# Nanobody variants against a transcriptional regulator from Bacilli

The target is a transcriptional regulator from Bacilli, or possibly one domain of it.

Target sequence: MVKICNYGFDESFIDEHRDIHGIAYTQNVLSGRYKNIILWYLKEGDKRFNEIKKLLVSISQGSLTKQLKELEHDKVISRTVYPEVPPKVVYGLTDKGRDLIPVIDMMEAFGEKYSEDSINRK

Starting nanobody, numbered sequentially along the chain: QVQLVETGGGLVQPGGSLRLSCTASGFTVGDSWMHWVRQAPGKGLEWLSTILDEVDWTVYADSVKGRFTISRDNAKNTLYLQMNSLQPDDTAVYFCARQDGSNSDEEKFYWGQGTQVTVSS

Predicted complex (target, then binder):
Amino acid sequence: MVKICNYGFDESFIDEHRDIHGIAYTQNVLSGRYKNIILWYLKEGDKRFNEIKKLLVSISQGSLTKQLKELEHDKVISRTVYPEVPPKVVYGLTDKGRDLIPVIDMMEAFGEKYSEDSINRK
Amino acid sequence: QVQLVETGGGLVQPGGSLRLSCTASGFTVGDSWMHWVRQAPGKGLEWLSTILDEVDWTVYADSVKGRFTISRDNAKNTLYLQMNSLQPDDTAVYFCARQDGSNSDEEKFYWGQGTQVTVSS
């Protein structure tokens, strides 16, 4: 039985192409329709669930919950509880999450450059 | 009709343990953010713990972290608080609370009637 590594590649392929490990890991961390937008929004500071939900008009509550759980599991966001009654629960970037922001910025720069071309060629 | 009924309070010696139960009706415990809150004699409300979703994401106030454990049994529609290493300043009425509408502009809180916990030698 061929072992499949955590990133969906054959183990012998990974042995021959060790440089792919980093991009495969990061691809899996960012795998989700809204994860990049969530991280982009959290650049502004900590946000409550409803603040994120309002930004992402078309996301279902279940989908947002799932993507926040996955981002927290990958340790790129954290959940902070302020001990009030009722408690105030907010999401924010971890140090690891902040290290992804240059990647998010490059995605934004790409979109700024090429989305205008797409609109103009209509 | 949302109802929350706390049980399991009582008198316990310092260092002792109690498990509180909160039986819910009119809603499913696993679908809501659930909290434990207490009120010591002559004091305001103090948040203790929250369980946030179906995968048991839990958070605790610093005053109880390591001593108290929140959990739930969705089959029994019941929330629990396991309290260990109890001290006299843990004496309070303990409430469970449901936070409805976590994704809405209007959040609603539903409270039980509370159960008394007394820690005394």

All structures and effects on binding are a model's predictions, presumably reasonable but not measured.

1. Leu52Asp puts a negative charge in the binder's CDR2. The starting nanobody is the reference, and it cannot be placed reliably on the target, so the contacts of Leu52 are unknown. The variant is predicted to bind about as tightly as the reference. Asp52 forms a salt bridge with target Lys69, but this ion pair apparently adds little, and the change is not kept.

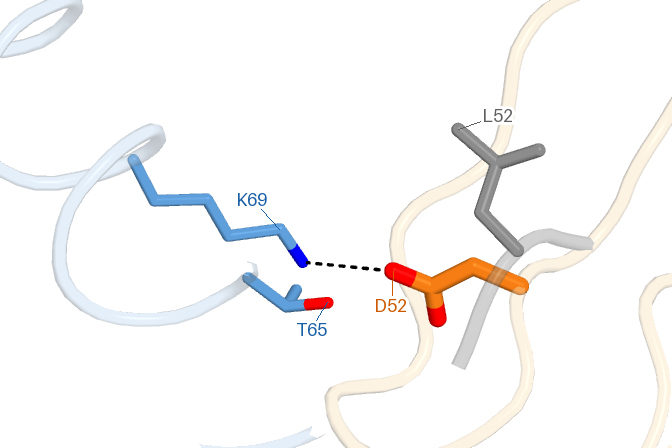
Leu52Asp near target Thr65 and Lys69, with the old binder laid onto the new pose, the old side chain gray, the new one orange and target residues blue. Each close-up shows one of several predicted models, with close polar atoms joined by dashes; only those that persist from model to model count as bonds in the text.

2. Ser104Leu makes a small polar CDR3 residue, whose contacts are unknown, larger and hydrophobic. The prediction is a probable wash. The binder still lacks a dependable pose, which suggests that the leucine does not anchor it.

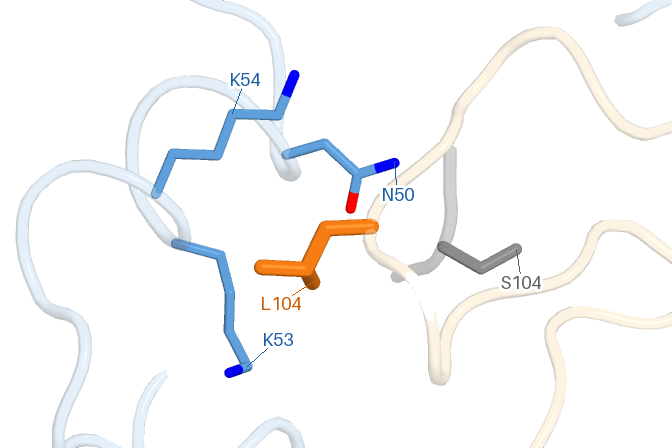
Ser104Leu with target Asn50, Lys53 and Lys54.

3. Leu52Ile moves the branch point of the CDR2 leucine, which has no established partner. With this change, the reference is expected to be matched as a binder. Ile52 only grazes target Thr65, probably burying too little surface to matter.

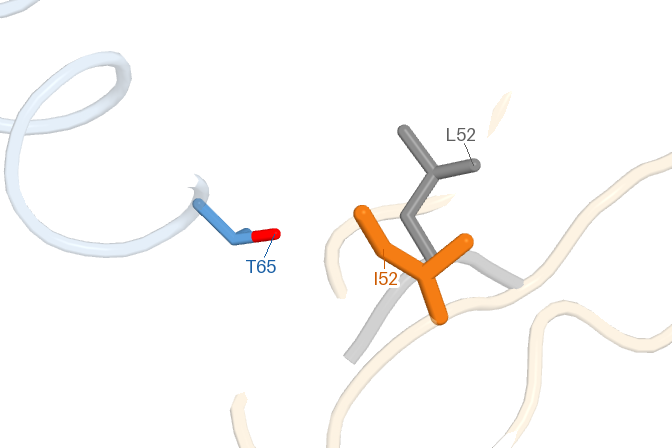
Leu52Ile beside target Thr65, with the binders overlaid.

4. Ser102Thr+Asp105Glu slightly enlarges two CDR3 residues whose contacts are undefined. This variant's computed binding is about as tight as the reference's. Thr102 brushes target Gln61 and Glu105 just reaches target Lys54, so these conservative changes seem to bring only marginal contact.

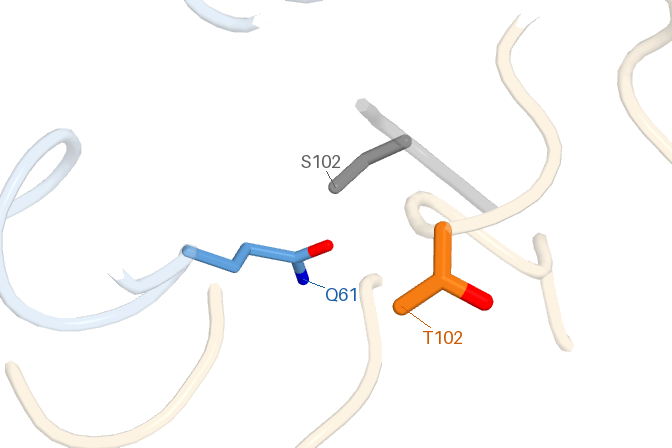
Ser102Thr beside target Gln61, with the binders overlaid.

5. Trp33Ala+Thr50Asn+Ser102Asp removes an aromatic side chain from CDR1, puts an amide in CDR2 and adds a charge to CDR3. None of the old residues has assignable contacts. The prediction is a probable impairment, and the reference stays. No reliable pose emerges, so contacts cannot explain the loss, and no single change can be blamed.

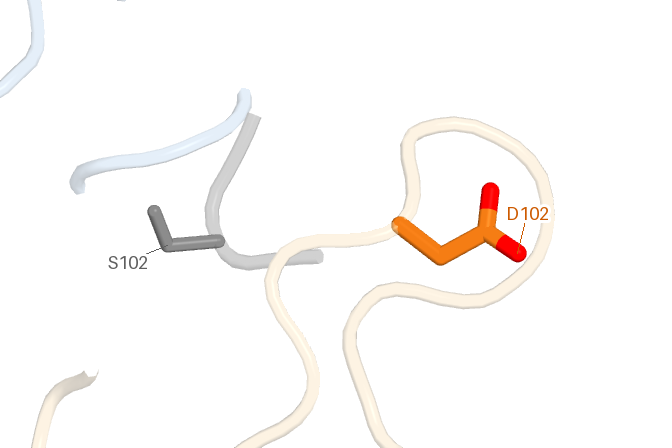
Ser102Asp in overlay, with no target residue near enough to draw.

6. Trp33Met replaces the CDR1 tryptophan, whose partners are unresolved, with a flexible hydrophobic residue. If the change is made, the reference is predicted to be equalled. The pose remains uncertain. Methionine may preserve useful bulk, but a tie between two poorly placed binders says little about the position.

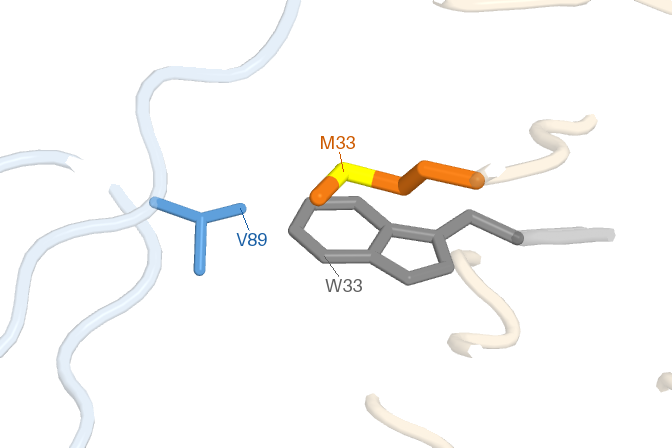
Trp33Met with target Val89.

7. Asp105Gly removes an acidic CDR3 side chain that has no known partner. The variant is modelled to hold the target about as tightly as the reference does. Gly105 makes only glancing contact with target Lys54, and the charge here appears dispensable in this background.

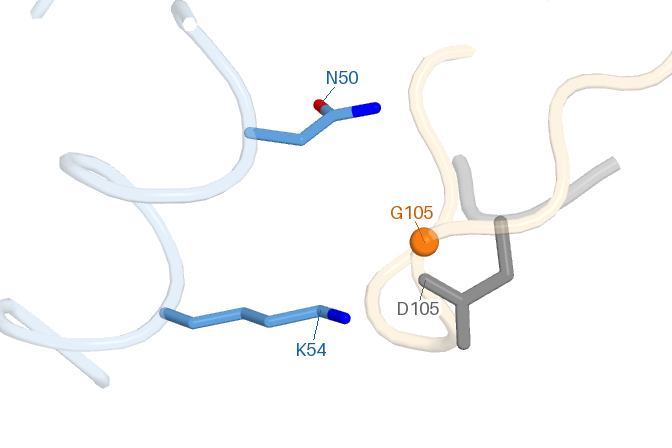
Asp105Gly with target Asn50 and Lys54.

8. Asn103Arg exchanges a CDR3 amide of undetermined contacts for a long, positive side chain. The computed effect on binding is probably neutral. Arg103 skims target Lys54, a like-charged neighbour that is unlikely to attract it.

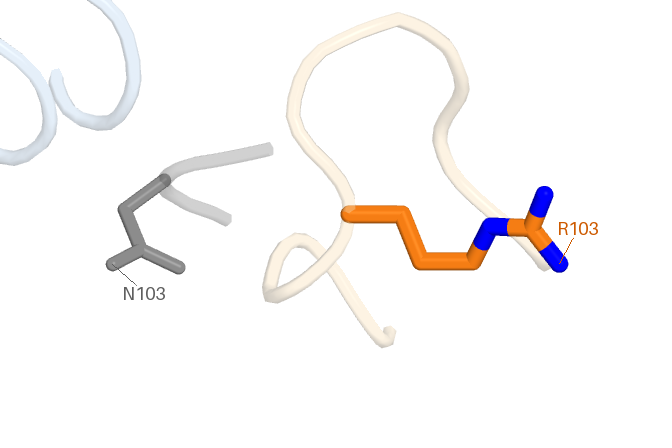
Asn103Arg in overlay, with no target residue within drawing range.

9. Asp53Ser trades a CDR2 carboxylate, also without defined contacts, for a hydroxyl. With this change, the design is expected to draw level with the reference. Ser53 makes no consistent contact with the target, so the position may contribute little while the binder is so loosely placed.

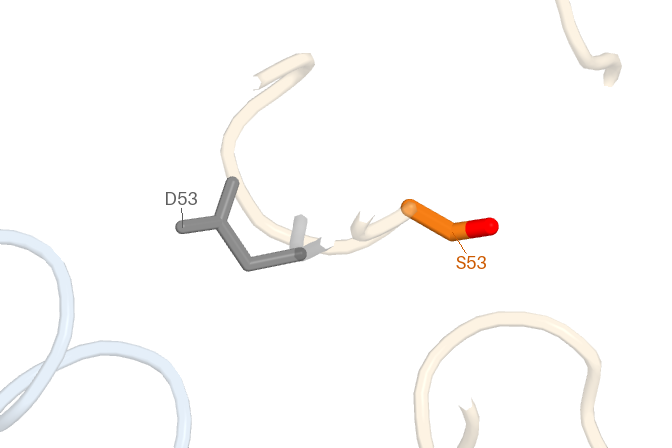
Asp53Ser in overlay, with no target residue close enough to show.

10. Glu54Asp+Ser102Thr shortens a CDR2 acid and adds a methyl group in CDR3, at positions whose earlier contacts are unknown. The variant is predicted to bind much as the reference does. Asp54 lightly meets target Thr65 and Lys69, while Thr102 finds no lasting partner, and neither seems to add a firm hold.

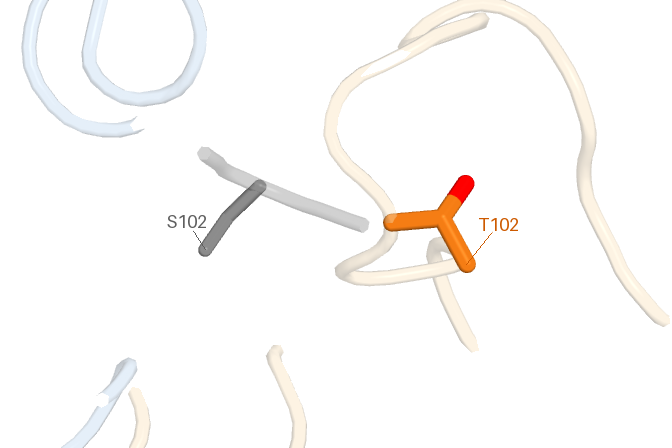
Ser102Thr in overlay, with no target residue near enough to draw.

11. Leu52Asp+Trp57Asp+Ser104Leu makes two hydrophobic CDR2 residues acidic and adds a leucine to CDR3. What the old residues touch is again uncertain. The modelled result is a probable loss of binding, so the starting nanobody remains the reference. The variant has no trustworthy pose. Trp57Asp is the natural suspect because the other changes are each neutral alone, although the combination could be responsible.

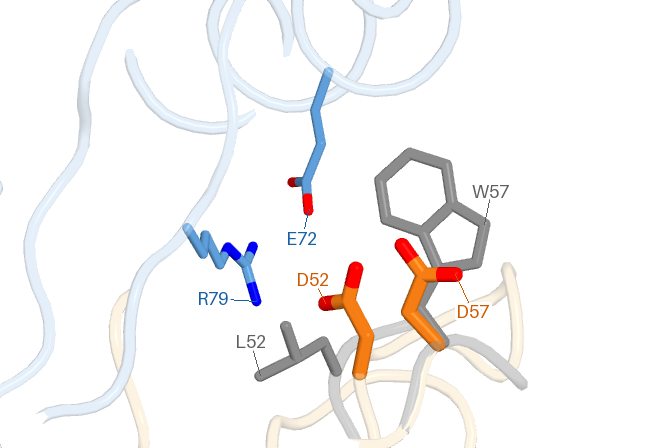
Trp57Asp and Leu52Asp with target Glu72 and Arg79, in overlay.

12. Ser102Ala removes a CDR3 hydroxyl with no established contact. If it is made, the reference is predicted to be matched. Ala102 just reaches target Asn50, and a methyl group is probably too small to gain much there.

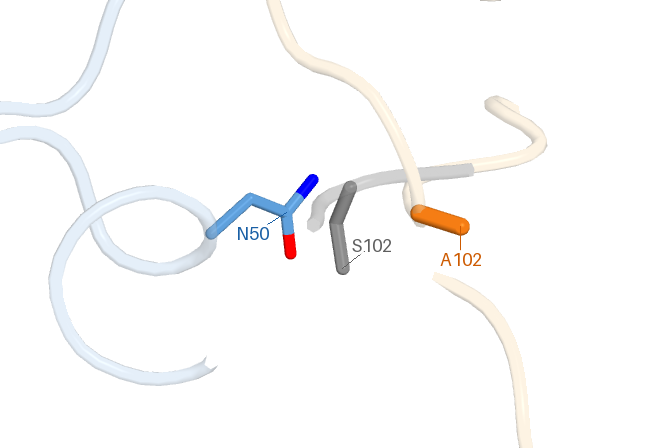
Ser102Ala beside target Asn50, with the binders overlaid.

13. Gly101Phe puts an aromatic ring at a CDR3 position that has neither a side chain nor known contacts. The variant is predicted to bind more tightly than the reference and takes its place. Phe101 lies against target Phe49, Asn50, Lys53 and Gln61, all in helices. The ring probably anchors the loop by burying surface against the target's phenylalanine and the neighbouring side chains. Losing glycine may also stiffen CDR3.

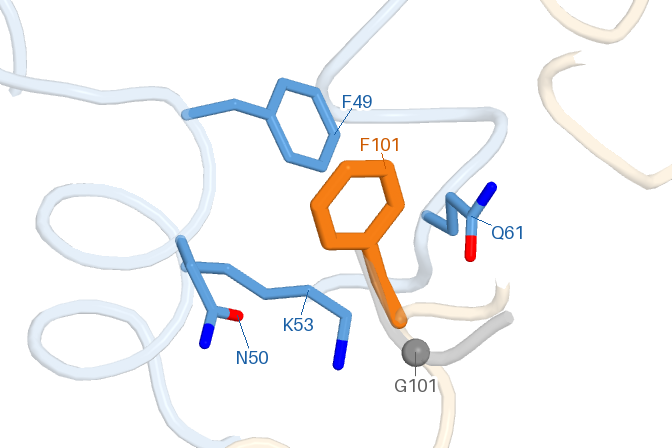
Gly101Phe with target Phe49, Asn50, Lys53 and Gln61, in overlay.

14. Glu54Gln+Phe109Leu neutralises a CDR2 residue that grazes target Gly62 and shrinks a CDR3 residue that rests on target Pro86. The prediction is a probable improvement, and this design becomes the reference. Gln54 sits against target Gly62 and Lys66, while Leu109 keeps the contact with Pro86. Elsewhere, binder Val55 gains target Thr65, binder Gln99 gains target Pro86, and binder Trp57 leaves target Lys69 and Glu72 for Val81. The binder seems to settle more closely on the target's nonpolar strand and loop, but neither change can be credited alone.

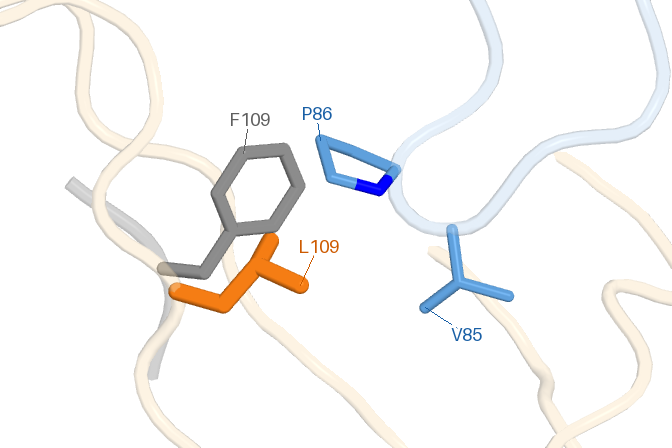
Phe109Leu with target Val85 and Pro86.

15. Asp56Gly removes a CDR2 carboxylate that lightly contacts target Lys69. With this change, the reference is expected to remain the better binder, and it is retained. Gly56 has no stable target contact. The backbone of binder Phe101 gains a hydrogen bond to target Gln61, but binder Gln54 loses target Gly62 and Lys66, and binder Trp57 loses target Val81. In this setting, glycine may loosen CDR2 without enough in return.

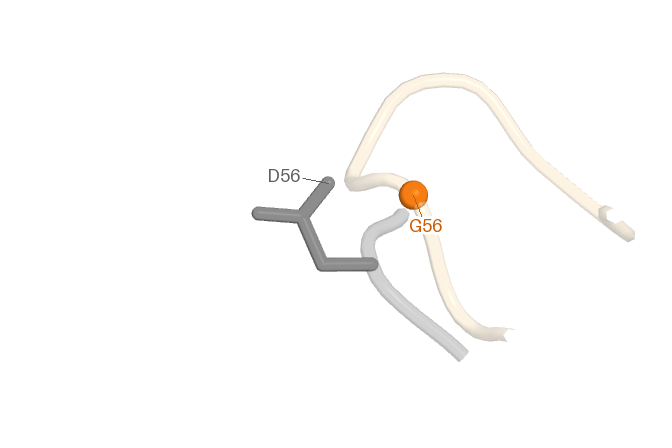
Asp56Gly, with no target residue close enough to show.

16. Leu52Ala+Val55Ala+Asp56Gly trims three CDR2 side chains. In the reference, Leu52 rests on target Thr65, Val55 lies against target Thr65 and Lys69, and Asp56 brushes that lysine. The variant is predicted to bind more tightly than the reference and replaces it. Ala52 makes no persistent contact, Ala55 grazes target Lys69, and Gly56 grazes target Thr65 and Lys69. Binder Gln54 and Trp57 lose the same contacts as in design 15, but Trp57 now gains target Val89. A slimmer loop may let the tryptophan sit better on the target's strands. Since Asp56Gly alone is unfavourable, the alanines apparently alter or outweigh its effect, though their separate roles are untested.

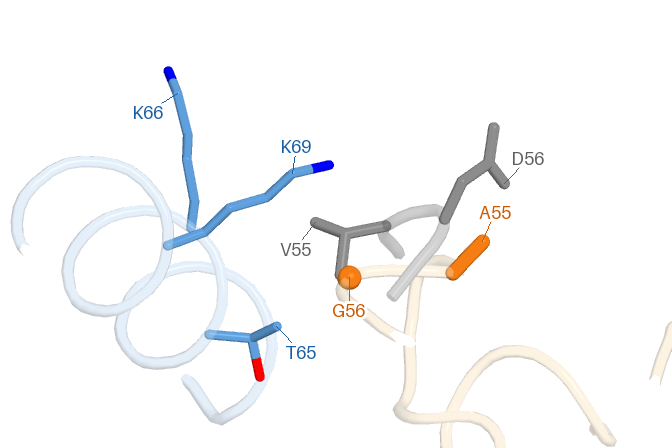
Val55Ala and Asp56Gly with target Thr65, Lys66 and Lys69.

Design 16 is the best overall and carries Leu52Ala+Glu54Gln+Val55Ala+Asp56Gly+Gly101Phe+Phe109Leu. Its predicted binding is far better than the starting nanobody's, and its interface is modelled with confidence.

Final sequence: QVQLVETGGGLVQPGGSLRLSCTASGFTVGDSWMHWVRQAPGKGLEWLSTIADQAGWTVYADSVKGRFTISRDNAKNTLYLQMNSLQPDDTAVYFCARQDFSNSDEEKLYWGQGTQVTVSS

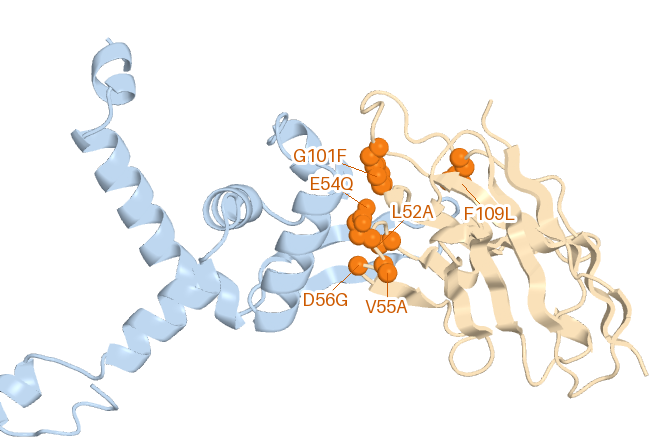
The whole final complex, with the target pale blue, the binder pale orange and side chains that differ from the start as orange spheres.

The predictions favor an aromatic side chain at binder position 101, against target Phe49, Asn50 and Gln61. Gly101Phe is the only change that improves predicted binding when tried alone. They also favor largely nonpolar cover for the target's strands and proline-rich loop. In the best design, binder Trp33 spans target Phe49 and Val89, and binder Trp57 lies on target Arg79 and Val89 while hydrogen bonding to Tyr91. Binder Val59 meets target Val81, binder His35 meets target Pro87, and binder Gln99 and Leu109 cover target Pro86. The framework takes part too, with Val37, Leu45 and Trp111 around target Val85, and Trp47 on target Val81, Pro83 and Pro87.

Polar contacts complete the modelled interface, although no design isolates a benefit from them. Binder Asp53 hydrogen bonds to target Gln61 and Thr65, binder Ser104 makes a backbone hydrogen bond to target Lys54, and binder Glu107 forms a salt bridge with target Arg48.

Facing target Thr65 and Lys69, the predictions favor small residues at binder positions 52, 55 and 56, introduced together. They disfavor Asp56Gly alone and the combinations containing Trp33Ala or Trp57Asp, and they show little return from adjusting binder positions 102 to 105 while position 101 is still glycine.